Designing a minibinder against a Bacteroidales protein

Our target is a Bacteroidales protein containing a type I restriction enzyme R protein N-terminal domain. The site we are looking at consists mostly of strands and loops, with a small piece of helix.

The target sequence is: MQTLWDPLRKKEVALTPEEKVRQWFISYLNRSCGVPMTLMNSEVSLQYGAKPFRADVVVFDRTGLPIMVVECKREDVEIGPDVLRQALRYHAVLNIDYVVLTNGRTTYVYKRDAKGVFSPLRAVPNYESMLCRGI

We start from this helical, 90-residue minibinder: DEELLDFFIKNAKESPELALEGFKLVYKVLKESSEKETKKILRVLSIRIRKYDNLEFSANLHIYPYKKNPKIIEKYKKLTYEVYEEMKAE

Folding the sequences together gives this model.
């Protein structure tokens, strides 16, 4: 049975196509964006809000406040406009600064402004940029 | 009360019931306390979440629907951002 280590959950997890993308993106956030491993969690149950769901990865600021939610899809799943619109509508009520959708080939990043409007970014910002909440 | 909040945060990972009691305590503070007092509690909350490595509690607290009260929700959002900015400047 094939597994891989999840450094966020600190356990072996099943090696699935979606898990490959999730683990790749966790590494990308840490190594390329400078997000500390201790300020990310994977498979976070968000169950006490208006509608329960499970976030694939959540990024936190240094005070422990959530600032980014990541949804991972397996590589062969296309992320089309309807999927993006649905995800942004769902996340609009969560008051979290960044929403990311990725399938490992294409990554979509949106930033929420003070009025709750999402605008696309060209790339995942580095961690220090994520911490700047100017608006 | 800091000691009570500490208990809920420490034990919330394994008990949905204790997590809910922690959220209710925060709600009471938001409803009954001045903005300055509330910010002090929110700062302590941040420190305790990090001490016990319970970021899931923090994520769920952030999205908790404080009894569908728009005034309380707006107060929480405002004060949370203010505490973050103050701690960032330190």
């Amino acid at each position: 049975m094939q597994t891989l280590w999840d450094p966020l959950r600190k356990k072996e997890v099943a090696l699935t196509p979606e898990e490959k993308v999730r683990q790749w993106f966790i590494s990308y956030l840490n190594r390329s964006c400078g997000v500390p491993m201790t300020l990310m969690n994977s498979e976070v149950s968000l169950q006490y809000g208006a509608k329960p769901f499970r976030a694939d990865v959540v990024v936190f600021d240094r005070t422990g406040l959530p600032i980014m939610v990541v949804e991972c899809k397996r590589e062969d799943v296309e992320i089309g406009p309807d999927v993006l619109r649905q995800a942004l509508r769902y996340h609009a009520v969560l008051n979290i600064d960044y929403v990311v959708l990725t399938n490992g080939r294409t990554t979509y990043v949106y930033k929420r402004d003070a009025k709750g409007v999402f605008s696309p970014l060209r790339a995942v910002p580095n961690y220090e940029s994520m911490l700047c909440r100017g608006i | 009360d800091e000691e009570l909040l500490d208990f809920f945060i420490k034990n919330a990972k394994e008990s949905p019931e204790l997590a809910l009691e922690g959220f209710k305590l925060v709600y009471k503070v938001l409803k009954e306390s001045s903005e300055k007092e509330t910010k002090k509690i929110l700062r302590v909350l941040s420190i305790r979440i990090r001490k016990y490595d319970n970021l899931e509690f923090s994520a769920n607290l952030h999205i908790y629907p404080y009894k569908k009260n728009p005034k309380i929700i707006e107060k929480y959002k405002k004060l949370t951002y203010e505490v973050y900015e103050e701690m960032k400047a330190e």

Every structure and every verdict on binding here comes from computation, not experiment. At the outset, the binder's fourth helix lies across target Leu46, Phe60, Pro66 and Leu94. Its second helix meets target Tyr48, while its third and fifth reach the target loop carrying Thr63 and Leu65. Each trial mutates the best design so far, and only improvements are carried forward.

The first trial puts isoleucine in place of Leu20, arginine in place of His62 and leucine in place of Lys77. Predicted binding is far weaker. Originally, Leu20 rests on target Tyr48, His62 packs against target Leu65 and Pro66 while hydrogen bonding to the backbone of target Asn95, and Lys77 touches that same asparagine. The variant cannot be placed reliably, so we cannot single out a cause.

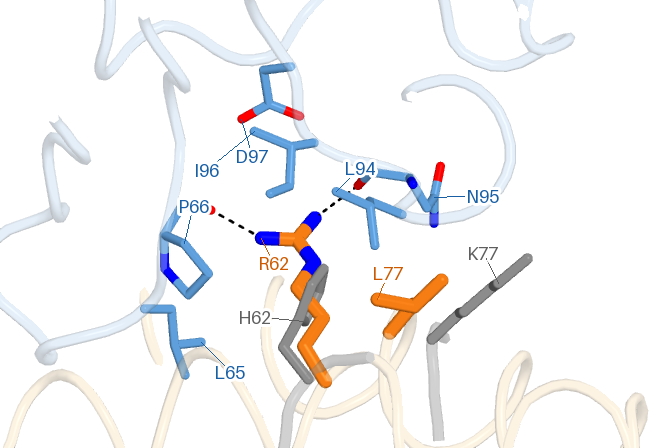
Arginine in place of His62 and leucine in place of Lys77 near target Leu65, Pro66 and Asn95, with old side chains gray, new ones orange and target residues blue. Each close-up shows one of several predicted models, with close polar atoms joined by dashes; only those that persist from model to model count as bonds in the text.

Next comes tyrosine in place of Ser46, in the third helix, and this design is expected to be a much stronger binder. Serine hydrogen bonds to the backbone of target Thr63, whereas tyrosine only packs against that residue. Elsewhere, binder Glu56 gains a bond to the backbone of target Ser45 and binder Tyr84 reaches target Ile135, although binder Leu55 leaves target Leu39. The broad ring may seat the helices better. This becomes the best design so far.

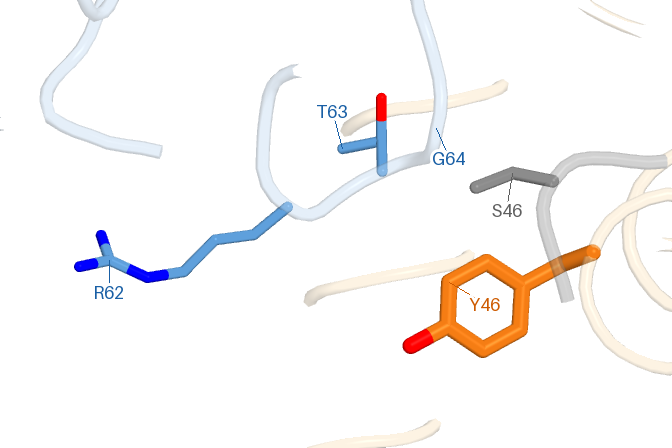
Tyrosine in place of Ser46, beside target Arg62, Thr63 and Gly64.

On that design, tyrosine in place of Leu55, asparagine in place of Ile73 and isoleucine in place of Tyr81 underperform badly in silico. Beforehand, Leu55 meets target Phe60, Ile73 grazes target Asn95, and Tyr81 hydrogen bonds to target Asp61 amid target Thr63, Leu65, Arg133 and Ile135. No dependable complex emerges afterwards. Losing that well-connected ring is one possible cause.

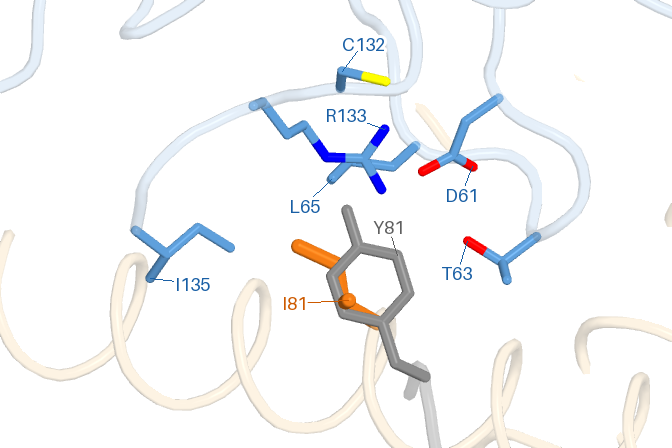
Isoleucine in place of Tyr81, among target Asp61, Thr63, Leu65 and Ile135.

With aspartate in place of Glu85, in the fifth helix, the design is predicted to bind much more weakly. Glutamate lies against target Ile135, but aspartate makes no lasting contact, and binder Arg50 and His62 each lose a bond to target backbone. The charge is unchanged, which suggests that reach matters.

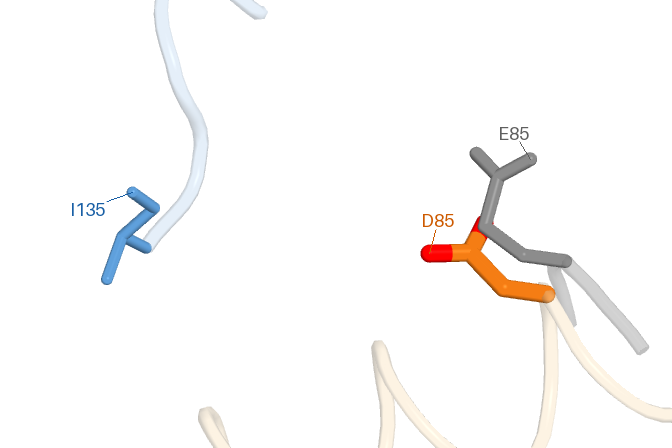
Aspartate in place of Glu85, with target Ile135.

Arginine in place of Lys67, in the fourth helix, makes predicted binding far weaker. Lysine has no stable partner on the target, and arginine only brushes target Gly49. Binder Ala19 and Leu20 come away from target Tyr48, but the contacts do not readily explain so large a drop.

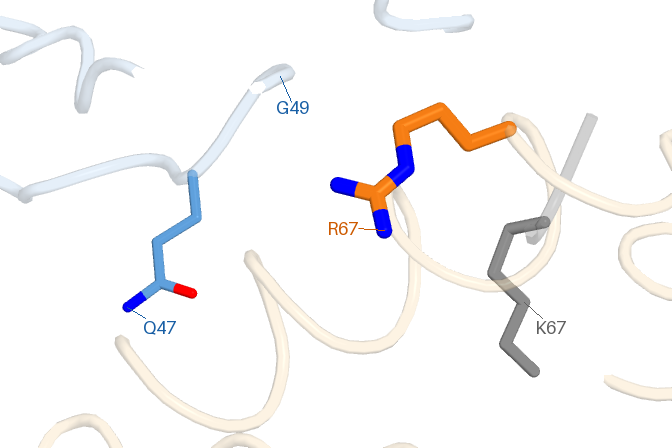
Arginine in place of Lys67 near target Gln47 and Gly49, with the old binder laid onto the new pose.

Now take tyrosine in place of His62, also in the fourth helix. It is expected to be a much weaker binder. Histidine hydrogen bonds to the backbone of target Leu94 and Asn95. Tyrosine leans on target Leu65 and Pro66 but makes neither bond, probably because its distant hydroxyl cannot stand in for histidine's ring nitrogens.

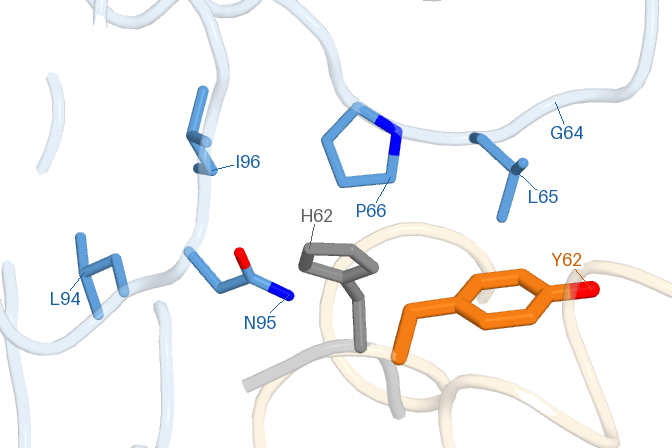
Tyrosine in place of His62, near target Leu65, Pro66, Leu94 and Asn95.

Lysine in place of Pro16 underperforms by a wide margin in silico. Proline touches target Tyr48 and hydrogen bonds to it through the binder backbone. Lysine does neither, and binder Ala19, Leu20 and Phe23 also leave that ring. Proline's rigidity may help position the second helix.

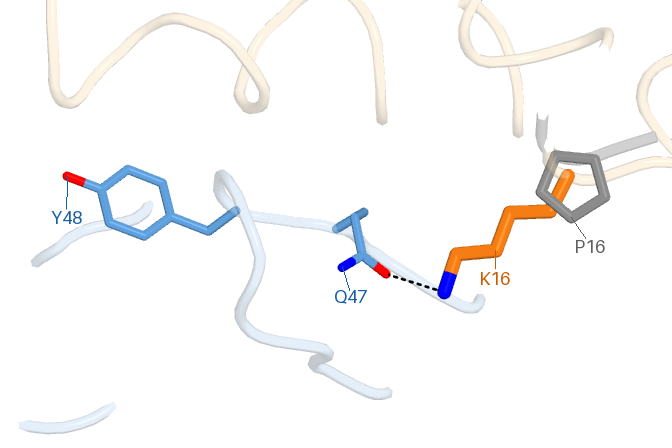
Lysine in place of Pro16, with target Gln47 and Tyr48.

The next trial puts glutamate in place of Lys77, in the fifth helix, and predicted binding is much weaker. Both side chains touch target Leu65, and glutamate even adds a hydrogen bond to target Asn95. However, binder Tyr81 loses target Thr63 and Arg133, and binder Tyr84 loses target Ile135. Reversing the charge may disturb packing farther along the helix.

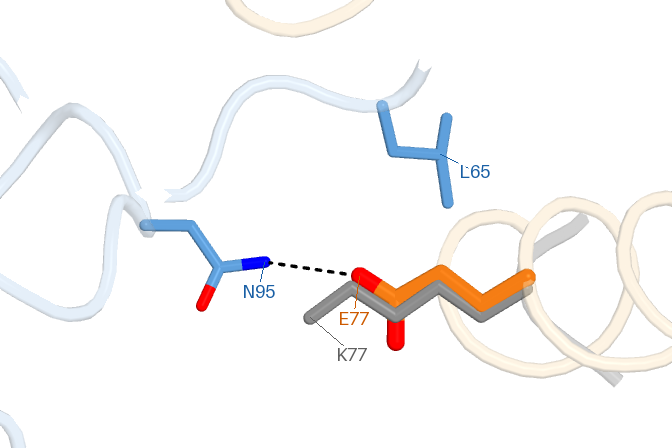
Glutamate in place of Lys77, beside target Leu65 and Asn95.

With lysine in place of Ile63, the design is predicted to bind far more weakly. From the fourth helix, isoleucine nestles against target Leu46, Gly49 and Leu94. Lysine retains only the last, and the binder shifts position. This greasy patch probably cannot repay the cost of taking a charge out of water.

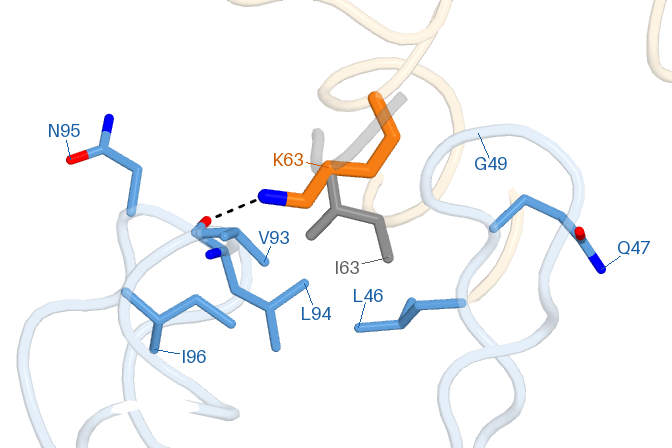
Lysine in place of Ile63, among target Leu46, Gly49 and Leu94.

Arginine in place of Tyr46, asparagine in place of Arg50 and glutamine in place of Leu55 together give weaker predicted binding. The new arginine trades packing for bonds to the backbone of target Arg62 and Thr63. Glutamine keeps leucine's contact with target Phe60 and adds bonds to target Thr38 and Asn41, while the short asparagine loses the bond to target Arg62. New hydrogen bonds need not bring a net gain, since they replace bonds to water.

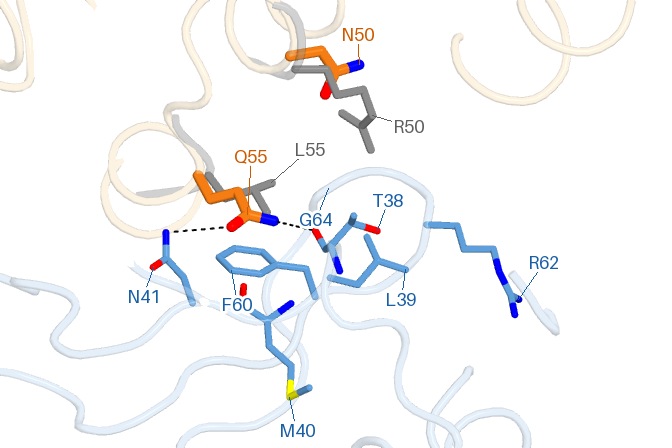
Glutamine in place of Leu55 and asparagine in place of Arg50, near target Thr38, Asn41, Phe60 and Arg62.

Serine in place of Asn60, in the fourth helix, underperforms in silico. Asparagine hydrogen bonds to the backbone of target Ser45, Gln47 and Tyr48, whereas serine merely touches that tyrosine. A short hydroxyl seems unable to span what an amide, with its separate donor and acceptor, can.

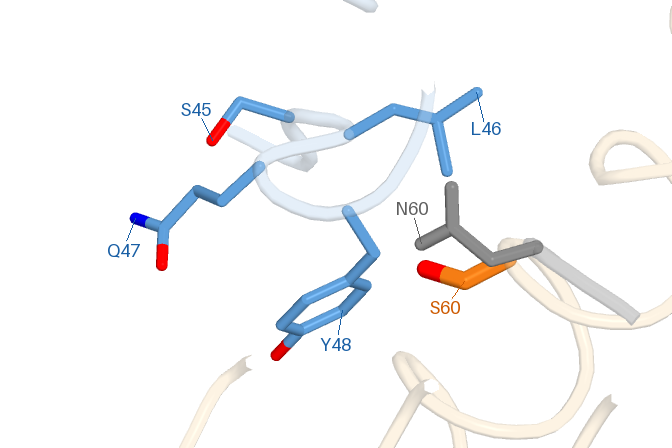
Serine in place of Asn60, alongside target Ser45, Leu46, Gln47 and Tyr48.

Back in the second helix, methionine in place of Phe23 is expected to make a much weaker binder. Phenylalanine rests against target Tyr48, while methionine finds no steady partner, and binder Pro16 and Leu20 lose interactions there too. A flexible chain may support this region less well than a rigid ring.

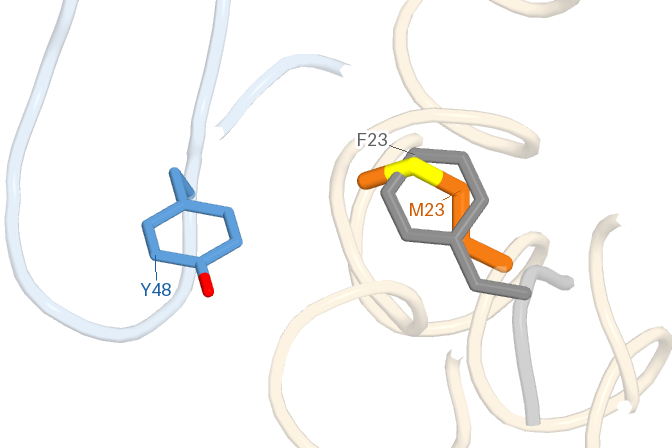
Methionine in place of Phe23, with target Tyr48.

Now consider valine in place of Leu20, lysine in place of Glu56 and glutamate in place of Ala59. Predicted binding is far weaker. The original residues contact target Tyr48, target Val44 and Ser45, and target Phe60 and Pro66, respectively. The variant has no trustworthy placement. A charge in alanine's nonpolar niche is a plausible culprit, though this trial does not isolate it.

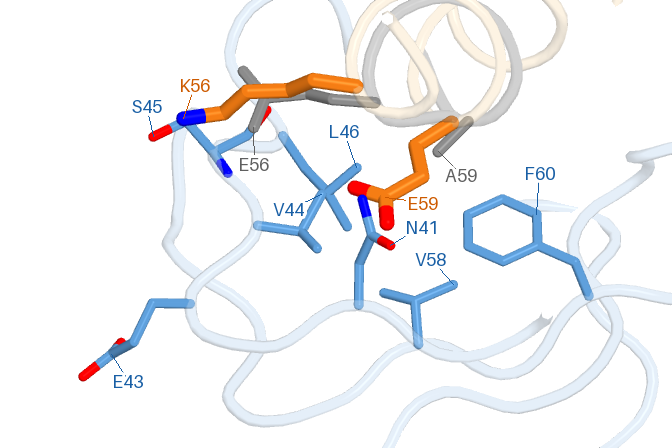
Glutamate in place of Ala59 and lysine in place of Glu56 near target Val44, Ser45 and Phe60, with the variant laid onto the earlier design's pose.

Isoleucine in place of Lys77 greatly underperforms in silico. Lysine lies against target Leu65, but with isoleucine the complex is too uncertain to read contacts from. Every replacement tried here removes a long, positively charged side chain, so length or charge may matter.

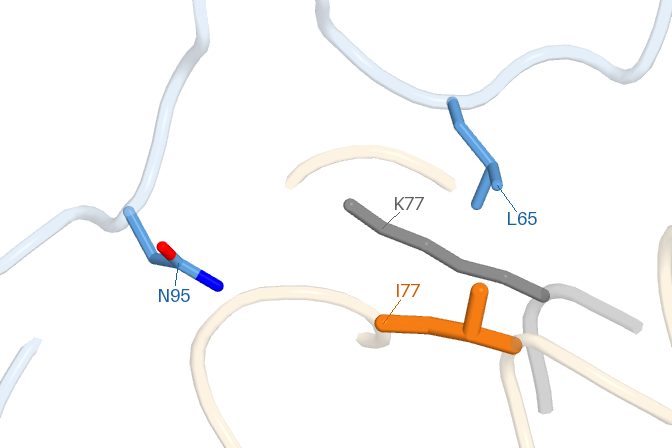
Isoleucine in place of Lys77, near target Leu65 and Asn95.

With aspartate in place of Glu56, asparagine in place of Tyr76 and phenylalanine in place of Tyr84, the design is predicted to bind much more weakly. Aspartate bonds to target Asn41 instead of target Ser45, asparagine loses target Leu65, and phenylalanine keeps target Arg62 and Thr63 but loses target Ile135. Each side chain gets smaller, and any could contribute.

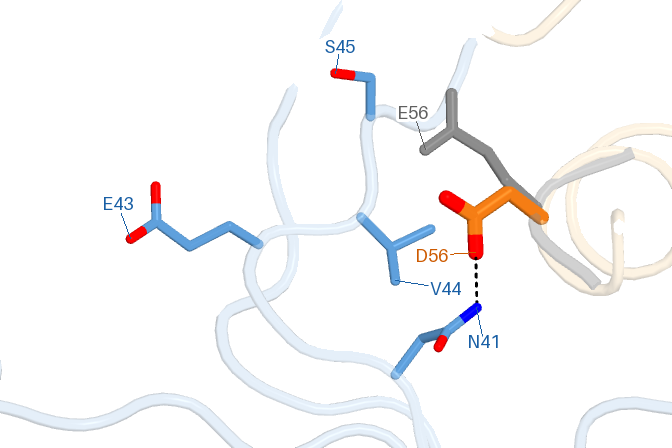
Aspartate in place of Glu56, beside target Asn41, Val44 and Ser45.

Phenylalanine in place of Ala59 gives far weaker predicted binding. Alanine fits against target Phe60 and Pro66. The ring keeps the former and reaches target Val44 and Val58, while binder Glu56 loses its packing with target Val44 and its bond to target Ser45. The extra bulk probably crowds the fourth helix's seat.

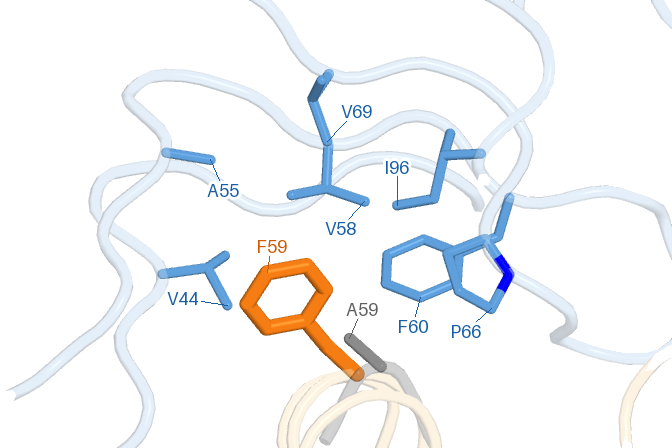
Phenylalanine in place of Ala59, among target Val44, Val58, Phe60 and Pro66.

Next are isoleucine in place of Thr38, valine in place of Pro65 and phenylalanine in place of Ile73. This design is predicted to bind more tightly. Binder position 38 has no lasting target contact before or after, and valine gives up proline's faint touch on target Tyr48. In the fifth helix, phenylalanine packs against target Asn95, which isoleucine only skimmed, and binder Tyr66 gains a hydrogen bond to target Arg112. These gains may outweigh the loss of interactions between binder Pro16, Ala19 and Leu20 and target Tyr48. No single mutation can take the credit, and all three are carried forward.

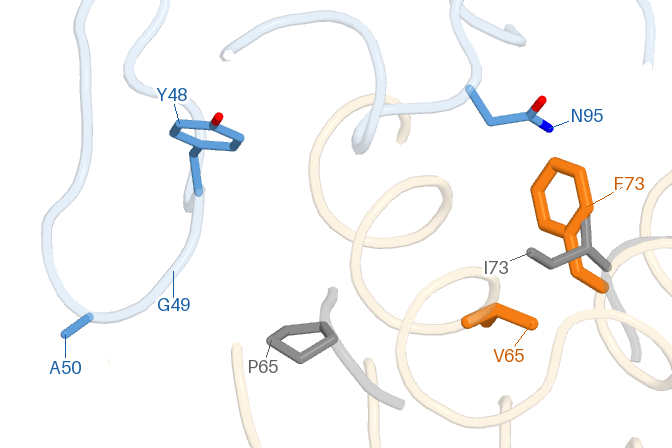
Phenylalanine in place of Ile73 and valine in place of Pro65, with target Tyr48, Gly49 and Asn95.

Against this new best design so far, lysine in place of Arg50, valine in place of Leu55 and leucine in place of Lys67 underperform heavily in silico. Lysine loses arginine's bond to the backbone of target Arg62. Valine still meets target Asn41 and Phe60, and position 67 remains peripheral. Binder His62 also loses its bonds to target Leu94 and Asn95, so lost backbone bonding may explain the drop.

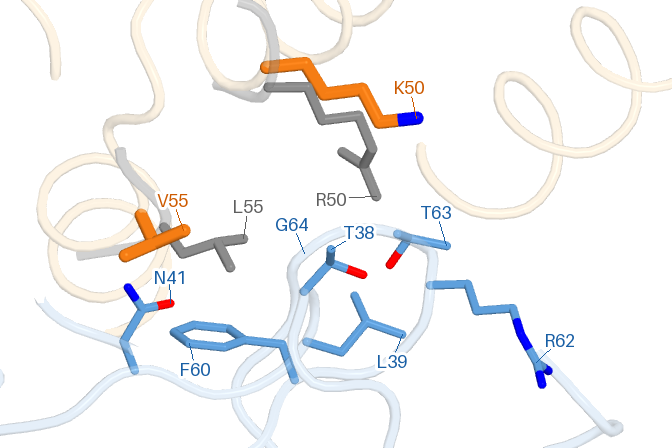
Valine in place of Leu55 and lysine in place of Arg50, near target Asn41, Phe60 and Arg62.

Threonine in place of Lys67 leaves predicted binding about the same. Lysine grazes target Gly49, whereas threonine rests on target Tyr48, and binder Leu55 slips off target Asn41. These small changes may cancel, and the mutation is not kept.

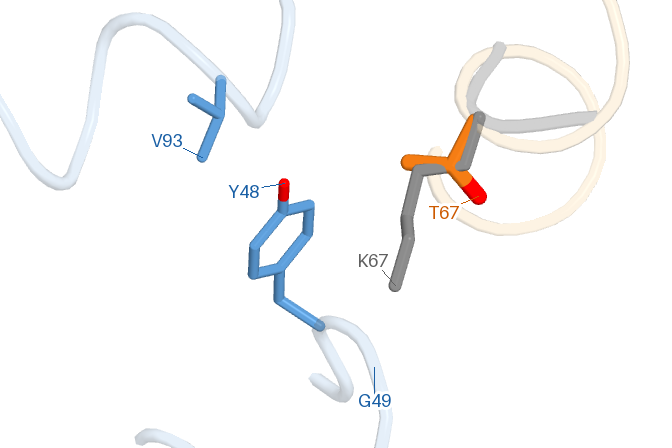
Threonine in place of Lys67, near target Tyr48, Gly49 and Val93.

The best design overall therefore carries Ile38, Tyr46, Val65 and Phe73. Its interface is modelled with confidence, and it is expected to be a much stronger binder than the starting design.

Its sequence is: DEELLDFFIKNAKESPELALEGFKLVYKVLKESSEKEIKKILRVLYIRIRKYDNLEFSANLHIYVYKKNPKIFEKYKKLTYEVYEEMKAE

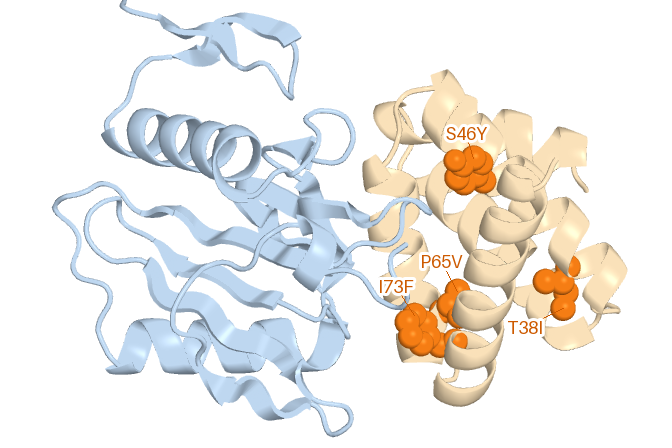
The whole final complex, with the target pale blue, the binder pale orange and side chains that differ from the start as orange spheres.

So what does this target want? In the binder's fourth helix, the predictions favor a small Ala59 against target Phe60 and Pro66, and a hydrophobic Ile63 against target Leu46 and Leu94. They also favor polar side chains shaped to reach target backbone: Asn60 for target Ser45 and Gln47, His62 for target Leu94 and Asn95, and, less certainly, the third helix's Arg50 for target Arg62.

Around that core, they favor aromatic rings, most clearly Tyr46 on target Thr63. Grouped mutations also point to Phe73 on target Asn95, and to Tyr76, Tyr81 and Tyr84 across target Thr63, Leu65 and Ile135. The binder's long, charged Lys77 and Glu85 are worth keeping, as are its rigid Pro16 and Phe23, even though the final design does without much of the contact with target Tyr48. The predictions argue against bulk at binder position 59, charge in the hydrophobic core, arginine at position 67, and shortening side chains whose length lets them reach the target.